A tyrosine on a loop of the bacterial transcription elongation factor GreA marked the site studied here, with aliphatic side chains, a second tyrosine and several charged residues nearby. The binder was a helical protein of 79 residues.

Target sequence: MDSDPIYLSKQGLLKLERELKKLKTVDRPAIISEIKRAMQMGDLSENAEYHAAKETQVHLERKIAELEDKLSRARSIETSNIPSDKAYLFAKVRVKDLKNGEEIEYQLAPPDEADVDNDIISVKSPIGAALLGKELGDQVEIKVPAGIVRYEIMKISRE

Starting binder: MFEELEKFLKKPPKSKEEYNLLKFLFYQVLIMYPPKTKEARERADKIYEMYEEFFKTGKYDAEEAVKEVKELIKQLKAQ

Predicted structure:
Amino acid sequence: MDSDPIYLSKQGLLKLERELKKLKTVDRPAIISEIKRAMQMGDLSENAEYHAAKETQVHLERKIAELEDKLSRARSIETSNIPSDKAYLFAKVRVKDLKNGEEIEYQLAPPDEADVDNDIISVKSPIGAALLGKELGDQVEIKVPAGIVRYEIMKISRE
Amino acid sequence: MFEELEKFLKKPPKSKEEYNLLKFLFYQVLIMYPPKTKEARERADKIYEMYEEFFKTGKYDAEEAVKEVKELIKQLKAQ
Repeated sequence: MDSDPIYLSKQGLLKLERELKKLKTVDRPAIISEIKRAMQMGDLSENAEYHAAKETQVHLERKIAELEDKLSRARSIETSNIPSDKAYLFAKVRVKDLKNGEEIEYQLAPPDEADVDNDIISVKSPIGAALLGKELGDQVEIKVPAGIVRYEIMKISRE
Repeated sequence: MFEELEKFLKKPPKSKEEYNLLKFLFYQVLIMYPPKTKEARERADKIYEMYEEFFKTGKYDAEEAVKEVKELIKQLKAQ
């Protein structure tokens, strides 16, 4: 049972489709052309550009296969008209770190849409799981690898 | 988590908006509590197919949908 569904927003699904299209229509033809150009240089056994291009092609085809599999398993989640009285999936949750008073805004997301560098955190992560379902003013204590973090929920929105 | 979904089980949805919210809450539960038994996985897939049929055709059996979601919640809570 390795065909477990993955759940994405409609926008997340479209993003994956655009990425796959780019790989197939831009990146794949580009590497094919690069391989062809390298082959015209003669002795392939000593041709570093040819070997580097072939390695890139292998990685590209692996990525394409991964995206095709992911899209075949994807289930779209409609996100319109979802309330903001609780921190539901896809909500933006502004929290205040009770240790230092600093505020940070997280967006909750399914695991496959997480982007930690942009504070889009998985609902399966320690922080995401702790925030999910909480209300304005709730305080949470979260055990993370770096220690214990205590947050208070200051705002919940969906924009 | 289950409480919000269970509110809708008490009264079948009567509008597309209410059904969309039920679908959303159902998926949120599955993300947090993935089915671990074959029976639960098959029930979740059945419910998914019912939602897909609704969005393609506008047809749904609300009583059957509520029944299947209720049983799935029971199975997930038992894990």

Every structure and outcome below was a computed prediction, untested at the bench. Each mutant was built on the best design so far, the baseline, and compared with it. All mutations were in the binder.

## Phe24 to Val

Versus the baseline, the Phe24 to Val mutant was predicted to be an equally good binder. On helix 2, the ring had lain against target Ile77, Ile82, Tyr88 and Leu89, whereas valine reached only Ile82. New contacts from binder Asn20, Leu21 and Ile31 may have compensated. Phe24 stayed.

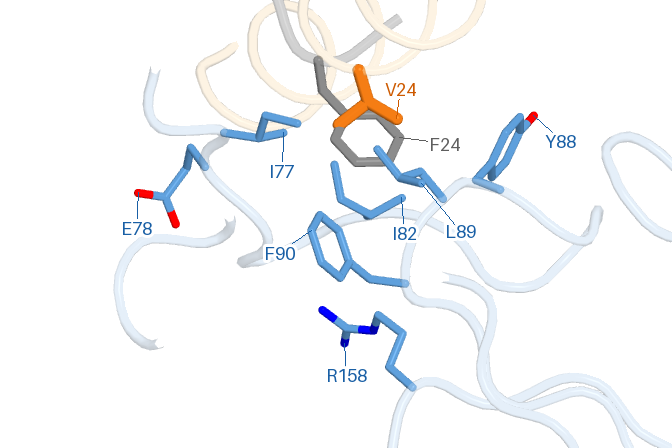
Phe24 to Val near target Ile77, Ile82, Tyr88 and Leu89, with the old side chain gray, the new one orange and target residues blue. These views use one predicted model apiece and draw its polar contacts as dashes; the text follows the consensus of the predictions, so the two can differ.

## Ile31 to Met

With Ile31 to Met, the modelled association seemed to deteriorate. Isoleucine, on helix 2, had touched target Tyr7, Pro110 and Lys124, with a backbone hydrogen bond to Lys124. Methionine reached more nonpolar residues but lost Lys124, suggesting that fit mattered more than reach.

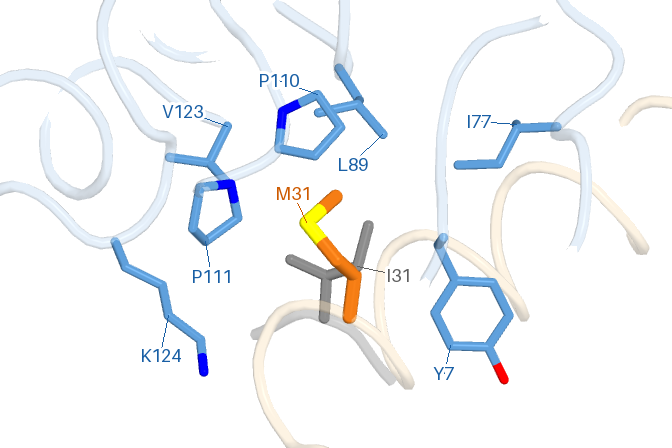
Ile31 to Met among target Tyr7, Pro110 and Lys124.

## Glu4 to Gln and Ile31 to Leu

The mutant combining Glu4 to Gln and Ile31 to Leu was a weaker predicted binder than the baseline. Neutral glutamine on helix 1 gave up a salt bridge to target Lys86 and a hydrogen bond to Tyr88. Leucine kept the backbone bond to target Lys124 but traded packing on Tyr7 and Lys124 for Leu89. Either change could have been responsible.

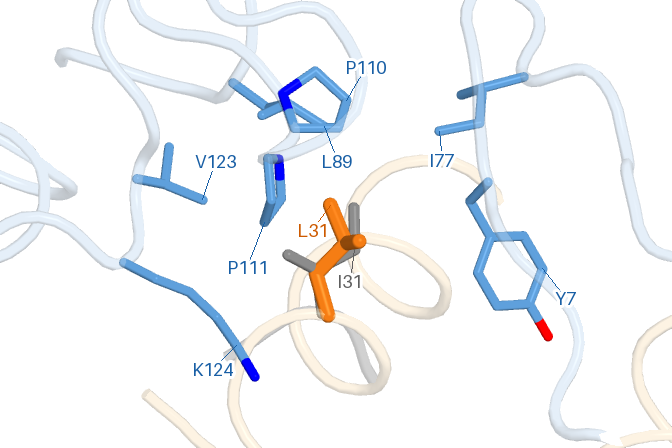
Ile31 to Leu near target Tyr7, Leu89, Pro110 and Lys124.

## Tyr19 to Phe

Under Tyr19 to Phe, the interface was predicted to become stronger. The mutation removed a hydroxyl from helix 2, but neither ring made lasting contact with the target, so the contacts offered no explanation. Phe19 entered the baseline.

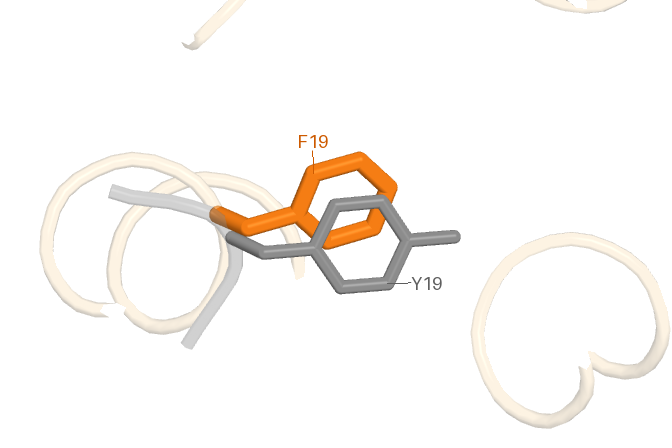
Tyr19 to Phe, with no target residue close enough to draw.

## Tyr27 to Val and Asp45 to Leu

The mutant with Tyr27 to Val and Asp45 to Leu was expected to bind about as well. Valine on helix 2 still met target Tyr7 and Ile77. On helix 3, leucine exchanged a salt bridge with target Arg75 for contact with the target's Met1. Opposing effects might have cancelled, and neither mutation was kept.

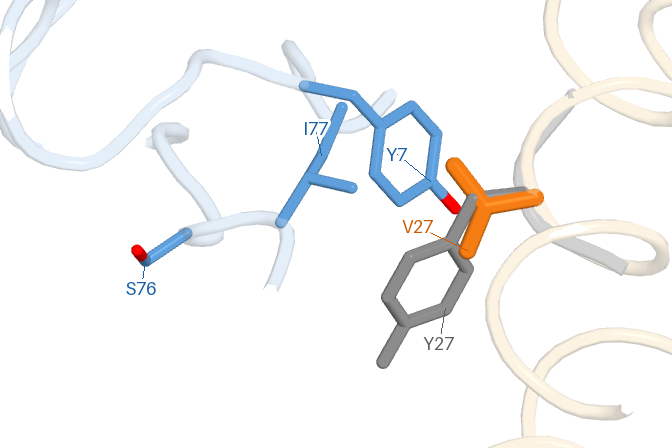
Tyr27 to Val beside target Tyr7, Ser76 and Ile77.

## Glu17 to Asn and Met32 to Leu

The predicted outcome for Glu17 to Asn with Met32 to Leu was a loss against the baseline. Asn17 gained a hydrogen bond to target Asn81. The shorter Leu32 kept target Val123 and Leu132 but missed Ala129, while binder Gln28 slipped off Leu132. Poorer filling of this nonpolar patch was a plausible cause, though not isolated.

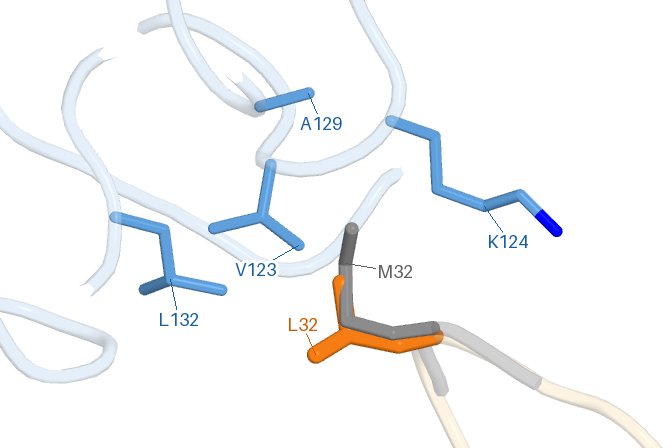
Met32 to Leu near target Val123, Ala129 and Leu132.

## Leu25 to Pro

Versus the baseline, Leu25 to Pro gave the weaker binder in the model. Proline still touched target Tyr88, but binder Phe24 lost Ile77 and Leu89, and a new salt bridge from binder Lys23 to target Glu78 did not make up the difference. Lacking an amide hydrogen, proline probably distorted helix 2.

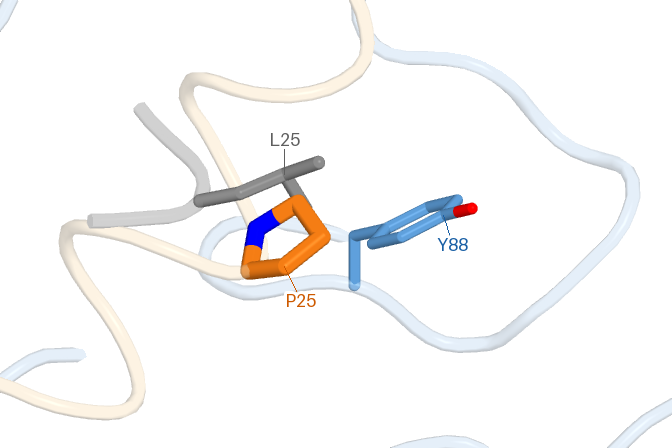
Leu25 to Pro beside target Tyr88.

## Phe24 to Lys

With Phe24 to Lys, the predicted association seemed to deteriorate sharply. The complex could not be modelled reliably, leaving no new contacts to inspect. Since valine had been tolerated, placing a charge in the nonpolar patch around target Ile82 was a likelier problem than losing the ring.

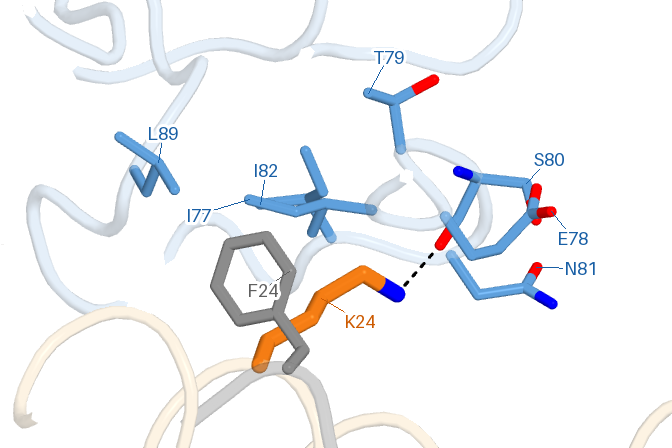
Phe24 to Lys near target Ile77, Ile82 and Leu89.

## Leu25 to Glu

The Leu25 to Glu mutant was a far weaker predicted binder than the baseline. Glutamate kept the packing on target Tyr88 and hydrogen-bonded to it, but binder Glu4 lost its own bond to that tyrosine and Gln28 lost target Leu132. The new carboxylate may have competed with Glu4 and been costly to strip of water.

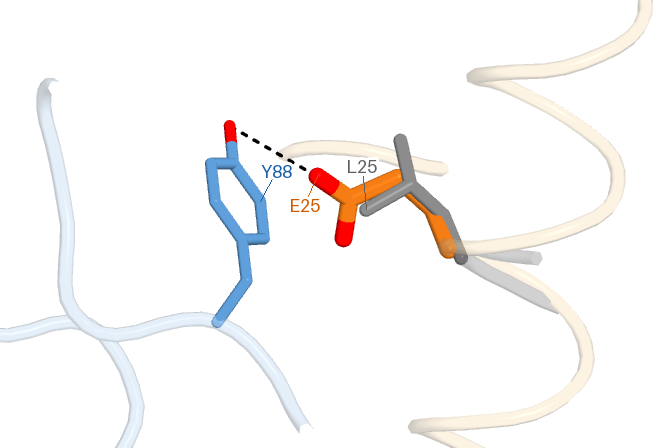
Leu25 to Glu beside target Tyr88.

## Tyr27 to Ala and Leu30 to Met

Under Tyr27 to Ala and Leu30 to Met, the computed interface became stronger. The partners of these helix 2 positions were unchanged: target Tyr7 and Ile77 for residue 27, and Tyr7 for residue 30. Less bulk beside a flexible methionine may have improved the fit, but neither could be credited alone. Both were carried forward.

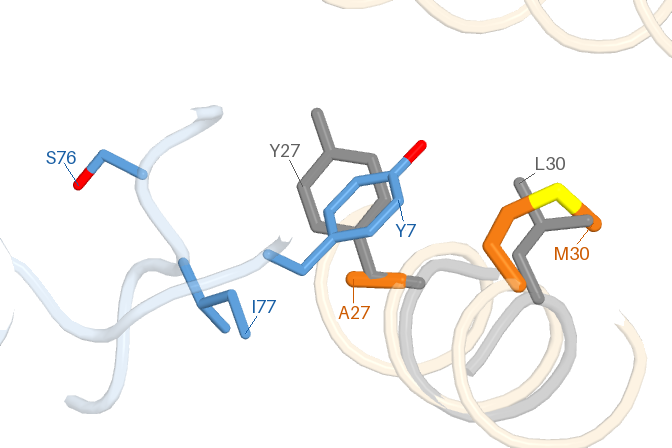
Tyr27 to Ala and Leu30 to Met near target Tyr7 and Ile77.

## Gln28 to Met

The Gln28 to Met mutant was predicted to bind worse. Glutamine, midway along the binding face of helix 2, had hydrogen-bonded to the backbone of target Leu89. Methionine kept the packing on Leu89 and Leu132 and added Tyr88, but probably left that backbone group without a polar partner.

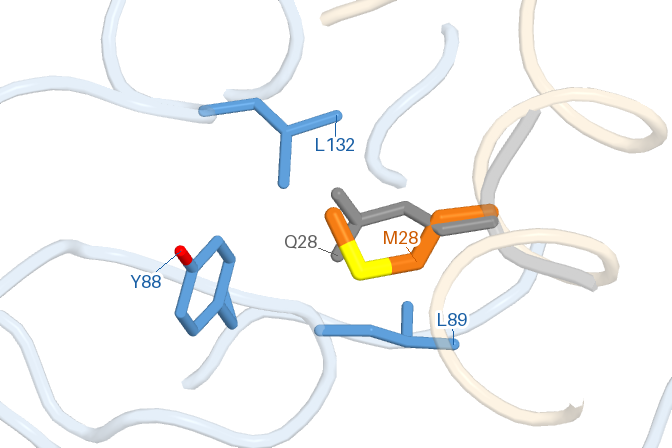
Gln28 to Met among target Tyr88, Leu89 and Leu132.

## Phe26 to Pro

The computed outcome for Phe26 to Pro was a large loss relative to the baseline. Phenylalanine had only grazed target Tyr7, so there was little direct contact to lose. Neighbouring Ala27 came away from target Ile77, however, consistent with proline disturbing helix 2.

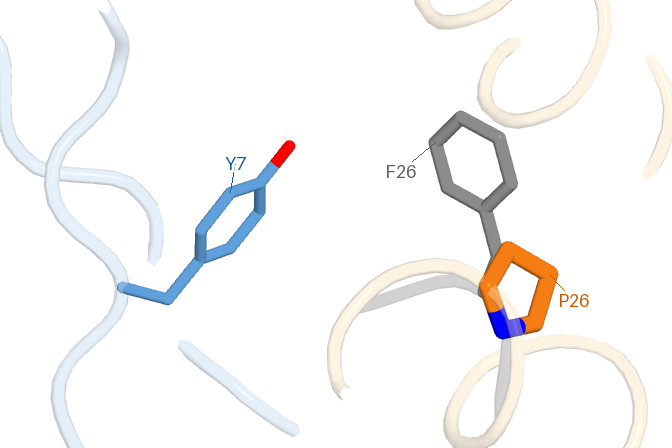
Phe26 to Pro near target Tyr7.

## Asp45 to Tyr

Versus the baseline, the Asp45 to Tyr mutant was probably the weaker binder, by prediction. Like leucine earlier, tyrosine touched the target's Met1 and gave up the salt bridge to Arg75. That bridge likely helped, although the leucine double mutant had lost it at no net cost, perhaps offset by Val27.

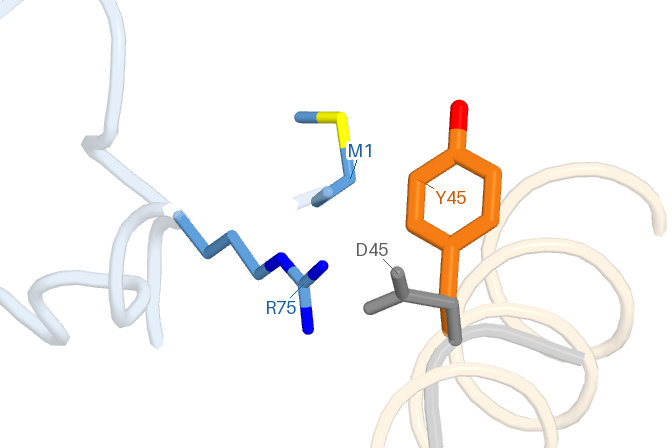
Asp45 to Tyr near target Met1 and Arg75.

## Phe24 to Val and Pro34 to Leu

With Phe24 to Val and Pro34 to Leu, the modelled association seemed to weaken. Valine again held only target Ile82. In the loop after helix 2, proline had skimmed target Lys124, whereas leucine met Asp4. Valine's earlier neutrality pointed toward lost loop rigidity, but Leu34 was never tested alone.

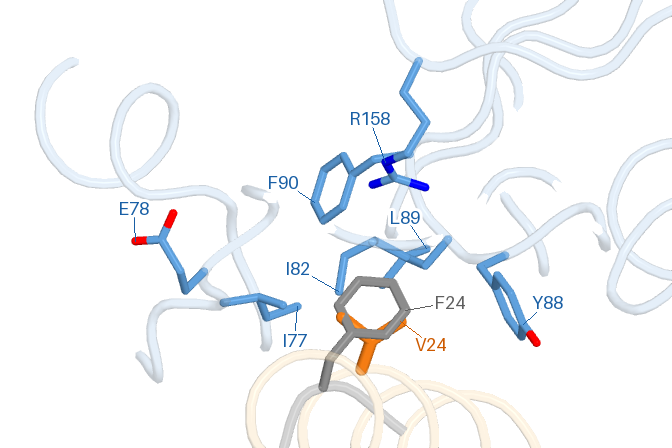
Phe24 to Val near target Ile77, Ile82, Tyr88 and Leu89.

## Glu4 to His and Arg41 to Tyr

The mutant carrying Glu4 to His and Arg41 to Tyr was predicted to be a far weaker binder than the baseline. Histidine hydrogen-bonded to target Lys86 but lost the salt bridge and the bond to Tyr88. On helix 3, Tyr41 only brushed target Asp4, which arginine had paired with. Losing both charge pairs plausibly explained the drop, in unknown shares.

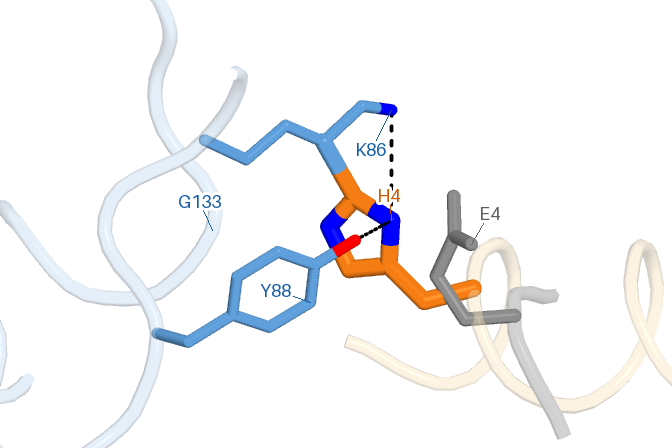
Glu4 to His near target Lys86 and Tyr88.

## Tyr48 to Met

Under Tyr48 to Met, the interface was expected to become weaker. The ring on helix 3 had rested against target Arg75, while methionine found no stable partner. Aromatic faces pair well with arginine, which likely accounted for the difference.

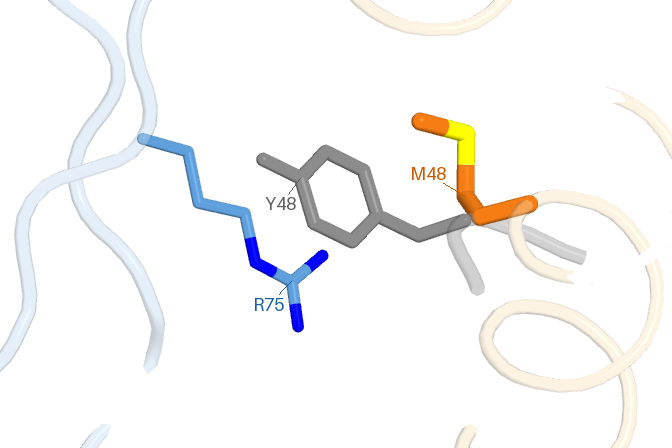
Tyr48 to Met near target Arg75.

## Tyr48 to Trp and Val69 to Ser

The mutant with Tyr48 to Trp and Val69 to Ser was predicted to bind better. The broader ring kept target Arg75 and reached Tyr7, and binder Phe24 gained target Phe90. Position 69, on helix 4, stayed off the interface. Tryptophan was thus the likelier contributor, though not isolated, and both joined the baseline.

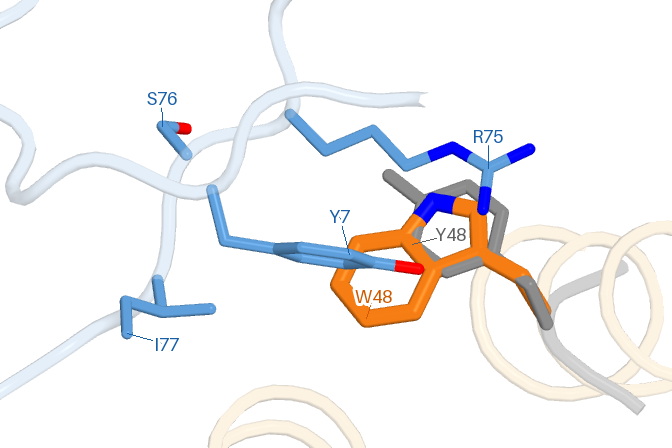
Tyr48 to Trp near target Tyr7 and Arg75.

## Phe24 to Val

Against this baseline, the predicted outcome for Phe24 to Val was a wash. Valine retained only target Ile82, binder Ala27 lost Ile77, and binder Lys7 approached the like-charged target Lys86. Added packing by binder Glu4 and Glu17 may have balanced these changes. Phe24 remained.

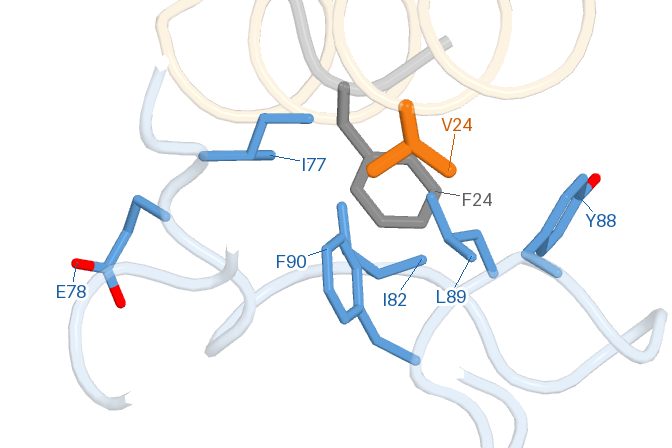
Phe24 to Val near target Ile77, Ile82, Tyr88, Leu89 and Phe90.

## Val66 to Ala

Versus the baseline, Val66 to Ala gave an equally good predicted binder. Neither side chain at this helix 4 position engaged the target, and the mutation was not kept.

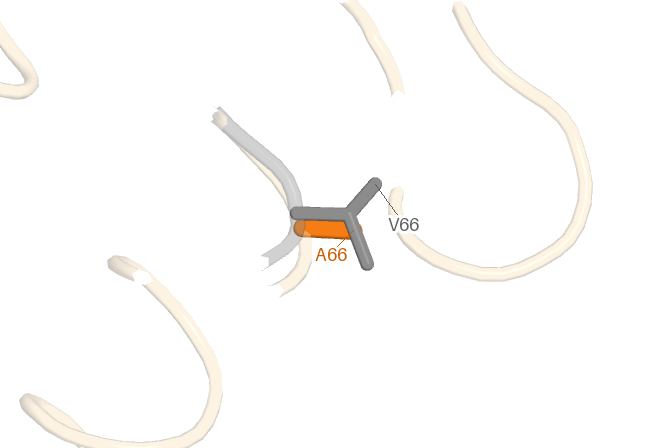
Val66 to Ala, with no target residue within drawing range.

## What the predictions favored

The best design carried Tyr19 to Phe, Tyr27 to Ala, Leu30 to Met, Tyr48 to Trp and Val69 to Ser. Its interface was modelled confidently, and it was predicted to bind far better than the starting design.

Final binder: MFEELEKFLKKPPKSKEEFNLLKFLFAQVMIMYPPKTKEARERADKIWEMYEEFFKTGKYDAEEAVKESKELIKQLKAQ

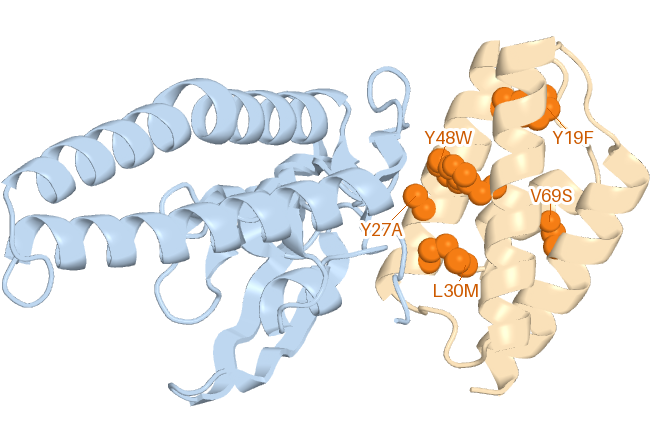
The final complex, with the target pale blue, the binder pale orange and side chains that differ from the start as orange spheres.

The predictions favored an intact, largely nonpolar helix 2 as the core of the interface. That meant phenylalanine or valine at 24 against target Ile82, Leu25 against Tyr88, Ile31 between Tyr7 and Lys124, and probably Met32 against Val123, Ala129 and Leu132. Ala27 with Met30 suited target Tyr7, and Gln28 supplied a polar partner for the backbone of target Leu89.

Around that core, they favored an aromatic ring at 48 against target Arg75 and Phe19 away from the interface. Less certainly, they favored complementary charges: binder Glu4, Arg41 and Asp45 opposite target Lys86, Asp4 and Arg75, respectively. The changes to avoid were proline within helix 2, lysine at 24, glutamate at 25, and extra nonpolar contact bought at the price of a backbone hydrogen bond.